Designing a minibinder against a DUF6876 protein

The target was a DUF6876 domain-containing protein, or possibly a single domain of one. Its site combined a helical surface, carrying both aromatic and charged side chains, with neighbouring loops.

Target sequence: MDNMLETAQFTGSQTFTRIGFNKSIMSEGVLYVAEKMKAFWLVQDVDLYVRELAKEGKNVNFIVCHVTPDGEGATMTFEDGNDEVLKTVNVSYTDFDFSRIKGEKLTVWVQPNEFGAYTIFLPSEY

The starting design was a helical minibinder of 86 residues: SKELAEKFKKLLESEYMKKDLSPYGEDFKKAFKELMDEVIKSAKENGEDLEEAFKKVLEKVKDKYSEEEVIRFEYFFVFMLREVQQ

All structures and binding effects here were computed estimates that would need confirming by experiment.

The binder's fifth helix lay across the site, from the target's Ile19 to Phe21 loop to its helical residues around Gln44 and Leu48. The binder's second helix and the following loop met target Lys38, Phe40 and Trp41, while its fourth helix touched target Phe21. Each candidate was made from, and compared with, the best design so far, called the parent sequence.

The first candidate changed tyrosine 24 to lysine and glutamate 51 to arginine, and was predicted to bind as before. In the binder's loop, Tyr24 had packed on target Trp41 and hydrogen-bonded to Asp45; lysine kept only a link to Asp45, now a salt bridge. In the fourth helix, Arg51 still touched target Phe21 but lost glutamate's salt bridge to Arg18. The parent sequence stayed.

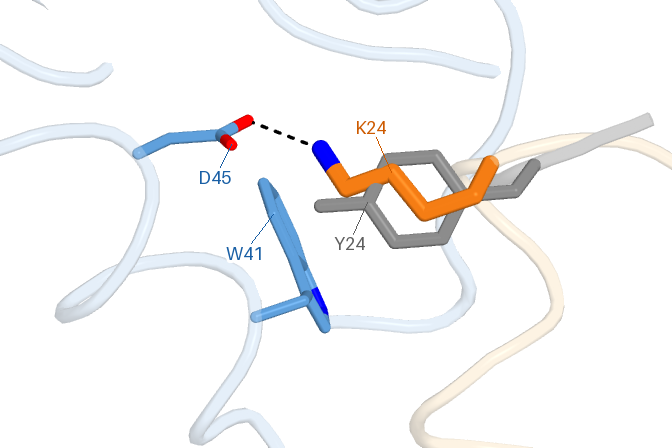
Tyrosine 24 to lysine near target Trp41 and Asp45, with the old side chain gray, the new one orange and target residues blue. These views use one predicted model apiece and draw its polar contacts as dashes; a bond that most other predictions lack is treated as absent in the text.

For lysine 19 to serine, in the second helix, predicted affinity showed no real departure from the parent sequence. Lysine had packed on target Lys38 and formed a salt bridge with Asp95, whereas serine made no steady contact. That salt bridge therefore seemed dispensable, though the mutation was not kept.

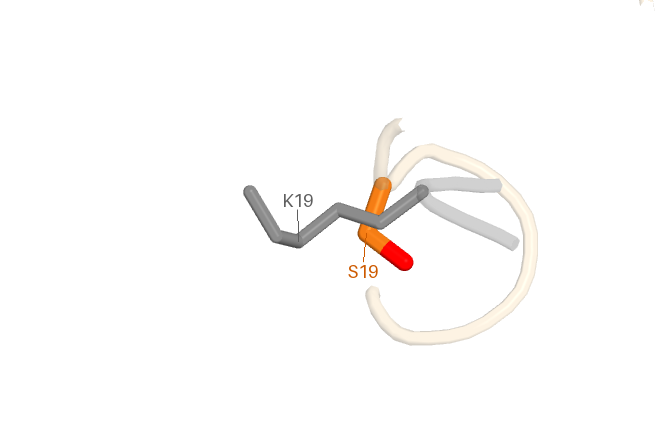
Lysine 19 to serine, with the old binder laid onto the new pose and no target residue near enough to draw.

With tyrosine 75 to lysine and arginine 82 to lysine, both in the fifth helix, the target was expected to find the binder a far looser partner. Tyr75 had packed on target Ile19, Gly20, Gln44, Asp47 and Leu48, with hydrogen bonds to Asp47 and Arg51 among others. Arg82 had packed on target Thr17 and Leu31 and paired with Glu35. The candidate could not be placed reliably on the target, and neither mutation could be blamed alone.

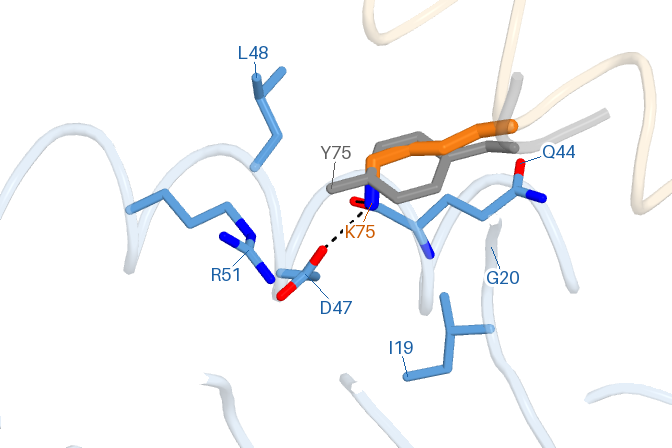
Tyrosine 75 to lysine among target Ile19, Gly20, Gln44, Asp47, Leu48 and Arg51.

Lysine 19 to aspartate with phenylalanine 54 to glycine was predicted to make a worse binder. Asp19 formed a salt bridge with target Lys38 but sat near the like charge of Asp95. In the fourth helix, glycine lost Phe54's packing on target Phe21, although binder Leu58 moved into contact. Charge repulsion, lost packing or glycine's tendency to loosen helices could each have contributed.

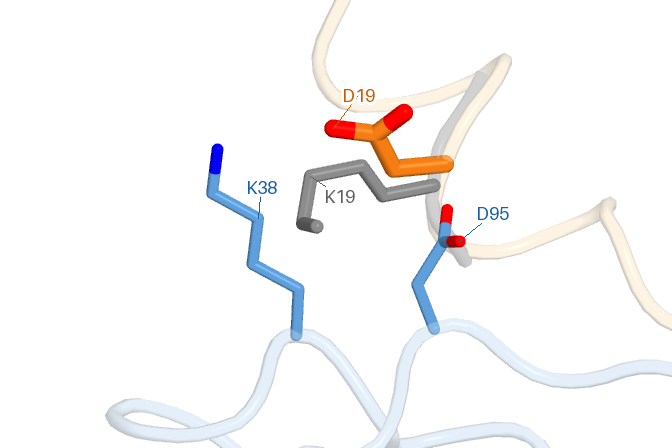
Lysine 19 to aspartate beside target Lys38 and Asp95.

Relative to the parent sequence, aspartate 20 to tyrosine with phenylalanine 76 to tyrosine was predicted to bind worse. Asp20, in the second helix, had hydrogen-bonded to the backbone of target Phe40 and Trp41. Tyr20 packed on those residues and bonded to Gln44 instead, while Tyr76 only grazed target Trp41 and Gln44, where phenylalanine had packed. The added bulk may have fitted poorly, as nearby binder residues also lost contacts.

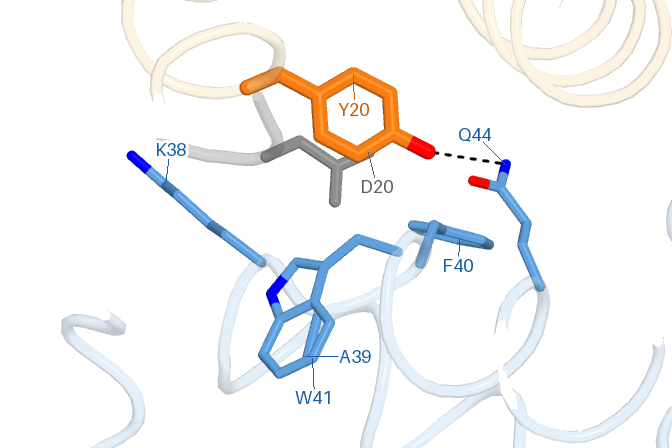
Aspartate 20 to tyrosine near target Lys38, Ala39, Phe40, Trp41 and Gln44.

Carrying lysine 19 to leucine and arginine 72 to asparagine, the binder was predicted to bind far less readily. Leu19 made no steady contact. In the fifth helix, Arg72 had formed a salt bridge with target Asp45 and a hydrogen bond to Tyr49; the short, neutral asparagine merely brushed Leu48. Since serine had been tolerated at position 19, losing the arginine was the likelier cause.

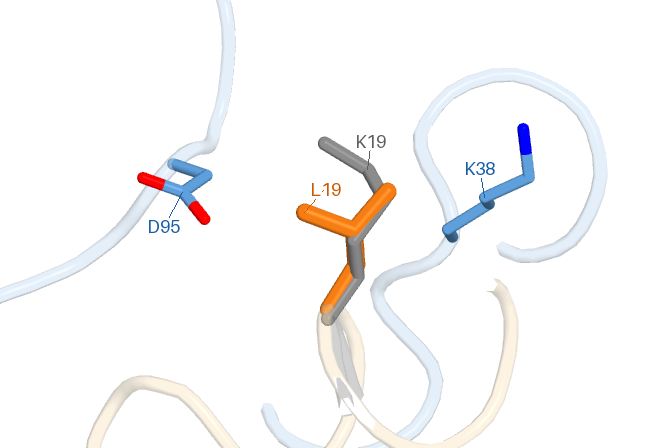
Lysine 19 to leucine near target Lys38 and Asp95.

Glutamate 51 to arginine, on its own, left computed affinity about level with the parent sequence. The salt bridge to target Arg18 disappeared and contact with Phe21 became faint, suggesting that the glutamate contributed little.

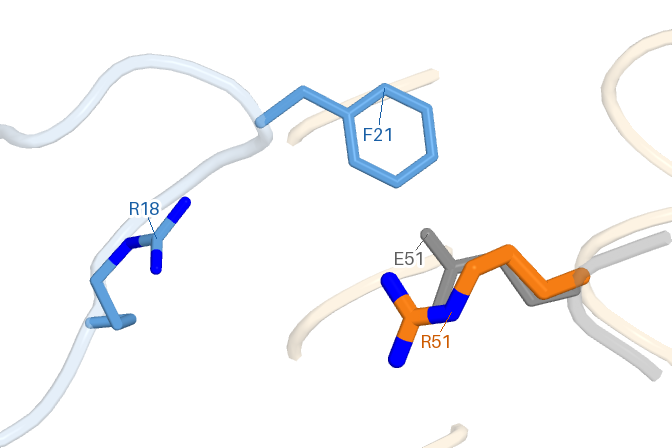
Glutamate 51 to arginine near target Arg18 and Phe21.

Arginine 72 to lysine was expected to give the target a looser partner. Lysine preserved the charge but scarcely reached target Asp45 and Leu48, and binder Ile71 and Tyr75 lost their contacts with target Arg51. Charge alone was apparently insufficient: arginine's longer reach and broad guanidinium group probably let it engage target Asp45 and Tyr49 together.

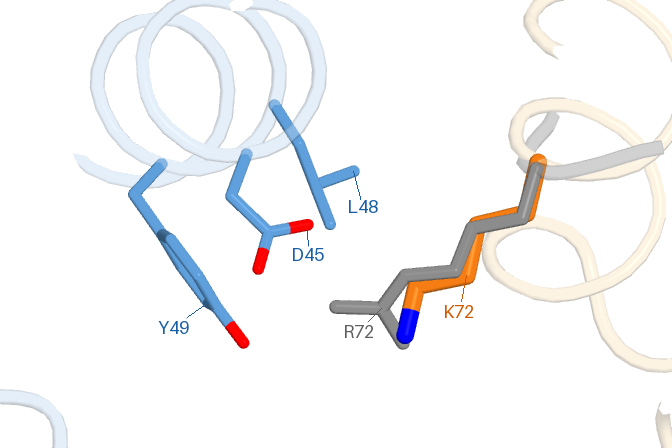
Arginine 72 to lysine near target Asp45, Leu48 and Tyr49.

Tyrosine 75 to histidine was modelled as a worse binder. The smaller ring still packed on target Ile19, Gln44 and Asp47 and hydrogen-bonded to Asp47, but lost Gly20, Leu48 and Arg51. Spanning this pocket seemed to require the full length of tyrosine and its hydroxyl.

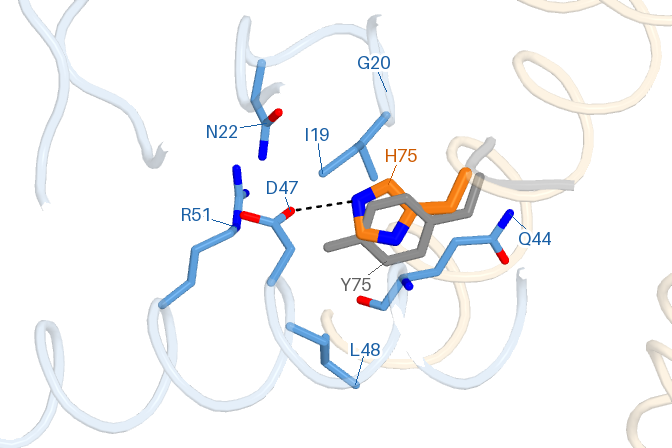
Tyrosine 75 to histidine among target Ile19, Gly20, Gln44, Asp47, Leu48 and Arg51.

Relative to the parent sequence, phenylalanine 79 to methionine, in the fifth helix, was predicted to bind better. Both side chains packed on target Phe40, and binder Asp20 gained packing on target Lys38 and Ala39. Flexible methionine may have fitted more comfortably than a rigid ring, but the contacts did not settle this, since Asp20 had also reached Ala39 in poorer candidates. This became the parent sequence.

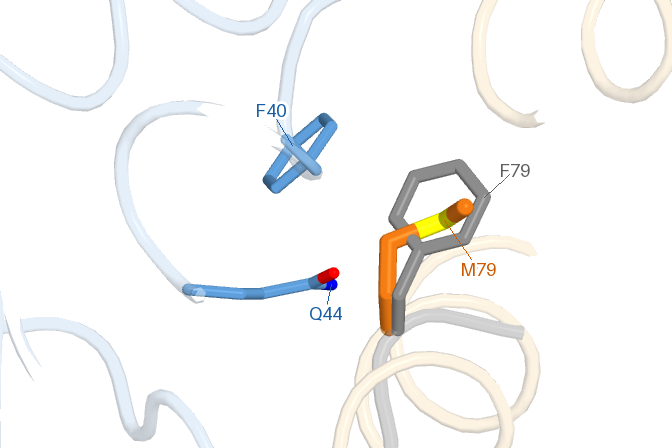
Phenylalanine 79 to methionine beside target Phe40 and Gln44.

With aspartate 20 to asparagine and glycine 25 to serine, the binder was predicted to bind more readily. The hydrogen bonds from position 20 shifted from the backbone of target Phe40 and Trp41 to that of Ala39 and Phe40, perhaps because an amide can donate as well as accept. Neither residue at loop position 25 made steady target contact, though serine might have stiffened the loop. The credit could not be divided, and both mutations joined Met79 in the parent sequence.

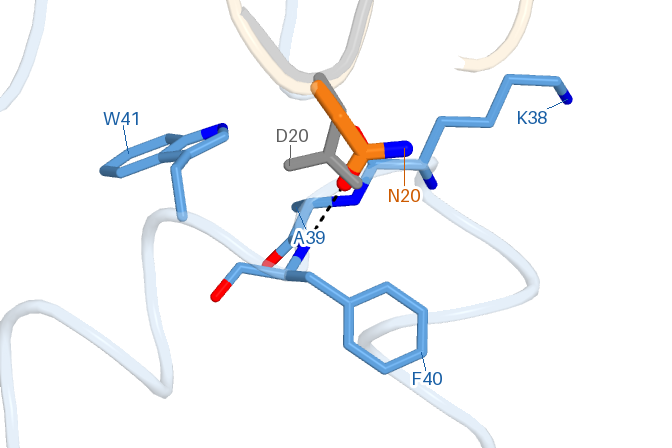
Aspartate 20 to asparagine beside target Lys38, Ala39, Phe40 and Trp41.

Lysine 55 to phenylalanine, in the fourth helix, brought no appreciable change in predicted affinity. Both residues packed on target Phe21, so a ring seemed to add little over lysine's hydrocarbon stem. The parent sequence stayed.

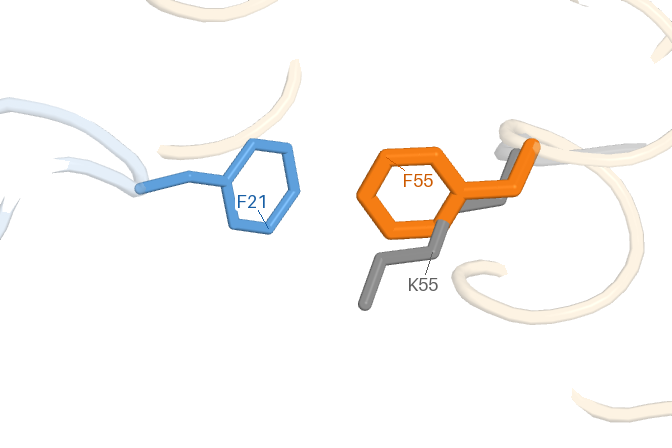
Lysine 55 to phenylalanine against target Phe21.

Given glutamate 51 to glutamine, the target was expected to find an essentially unchanged partner. In this parent sequence Glu51 only packed on target Phe21, which glutamine did too, so removing the charge broke no salt bridge.

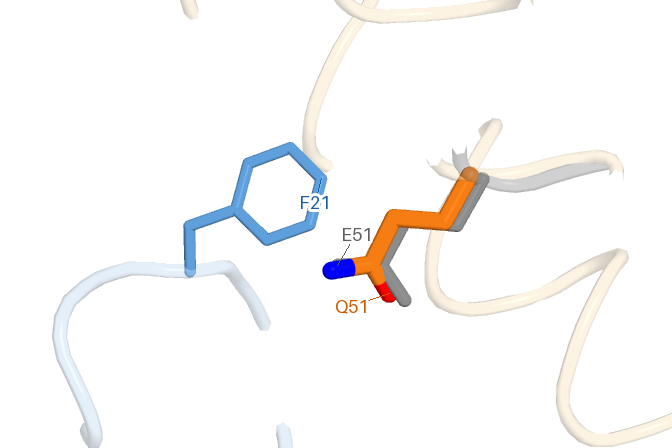
Glutamate 51 to glutamine against target Phe21.

Lysine 19 to threonine with tyrosine 75 to proline was predicted to make a much worse binder. Thr19 still touched target Lys38 but lost Asp95. Pro75 packed on target Ile19, Phe40 and Gln44 without any of tyrosine's hydrogen bonds. Proline also disrupts helices, which made it the stronger suspect.

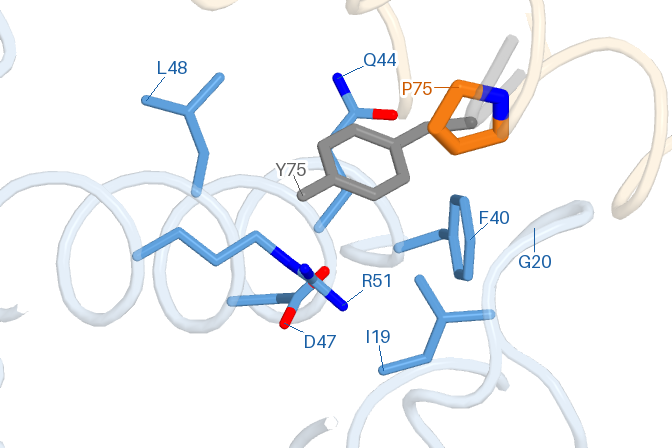
Tyrosine 75 to proline among target Ile19, Gly20, Phe40, Gln44, Asp47, Leu48 and Arg51.

Relative to the parent sequence, lysine 19 to serine with serine 22 to lysine was expected to bind about the same. Ser19 hydrogen-bonded to target Asp95, while Lys22 took over the salt bridge and extended the old packing on target Tyr93 to Thr94 and Asp95. Binder Ile71 and Tyr75 lost contact with target Arg51, possibly offsetting any gain. Neither mutation was kept.

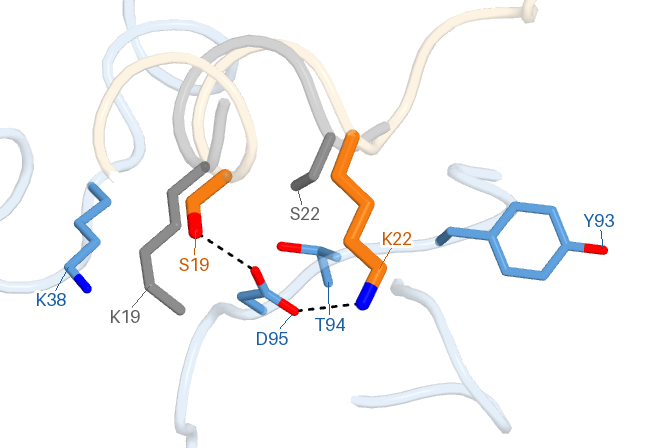
Lysine 19 to serine and serine 22 to lysine near target Lys38, Tyr93, Thr94 and Asp95.

Carrying glutamate 51 to lysine and glutamate 67 to isoleucine, the binder was predicted to bind as before. Lys51 still packed on target Phe21. In the fifth helix, Ile67 lost glutamate's salt bridge to target Lys55, a pairing that appeared to matter little. The parent sequence stayed.

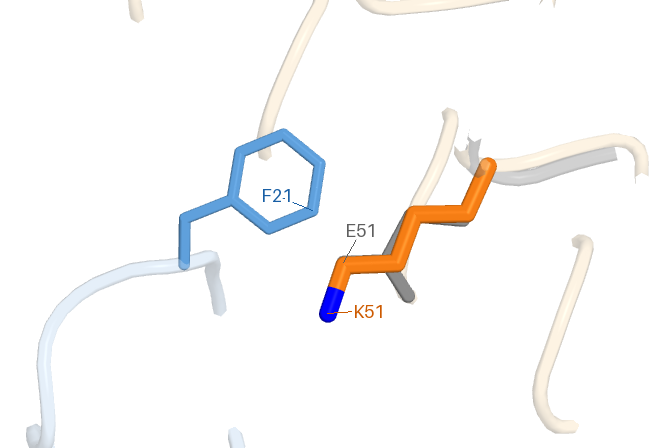
Glutamate 51 to lysine against target Phe21.

For lysine 19 to tryptophan with glutamate 74 to tryptophan, predicted affinity declined from the parent sequence. Trp19 packed on target Lys38 and Asp95 without a salt bridge. Trp74, in the fifth helix, touched target Phe21 as glutamate had, but binder Glu51, Phe54 and Lys55 all lost that contact. The large ring may have crowded out the fourth helix, though it was not tested alone.

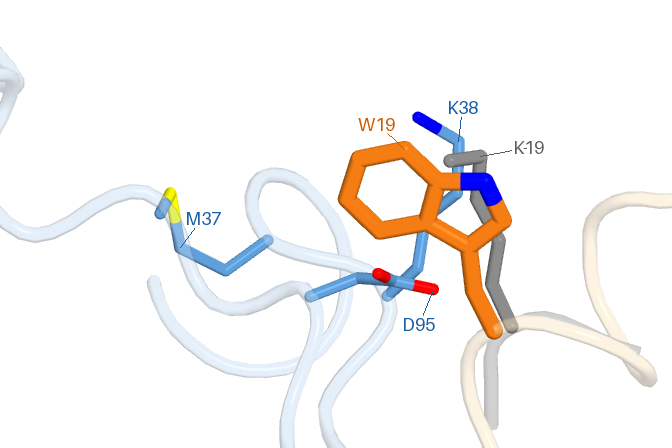
Lysine 19 to tryptophan near target Met37, Lys38 and Asp95.

The best design overall carried phenylalanine 79 to methionine, aspartate 20 to asparagine and glycine 25 to serine. It had a confidently modelled interface and was predicted to bind far better than the start.

Final sequence: SKELAEKFKKLLESEYMKKNLSPYSEDFKKAFKELMDEVIKSAKENGEDLEEAFKKVLEKVKDKYSEEEVIRFEYFFVMMLREVQQ

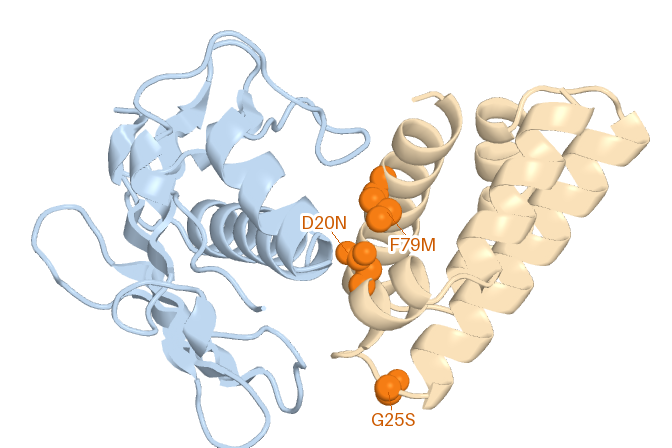
The final complex, with the target pale blue, the binder pale orange and side chains that differed from the start as orange spheres.

The predictions favored an interface carried by the binder's fifth helix: tyrosine at 75 to span the pocket from target Ile19 to Arg51, arginine at 72 to reach target Asp45 and Tyr49, and methionine at 79 against target Phe40. They also favored a compact polar residue at 20 to bond with the target backbone, with asparagine doing best when accompanied by Ser25. Binder Phe54, Phe76 and Arg82 were changed only in losing pairs, so keeping them was prudent but unproven. Binder positions 51, 55 and 67 tolerated the substitutions tried, and 19 tolerated serine. The predictions argued against shorter side chains at 72 or 75 and, less certainly, against bulky rings at 20 or 74 and glycine or proline within the contacting helices.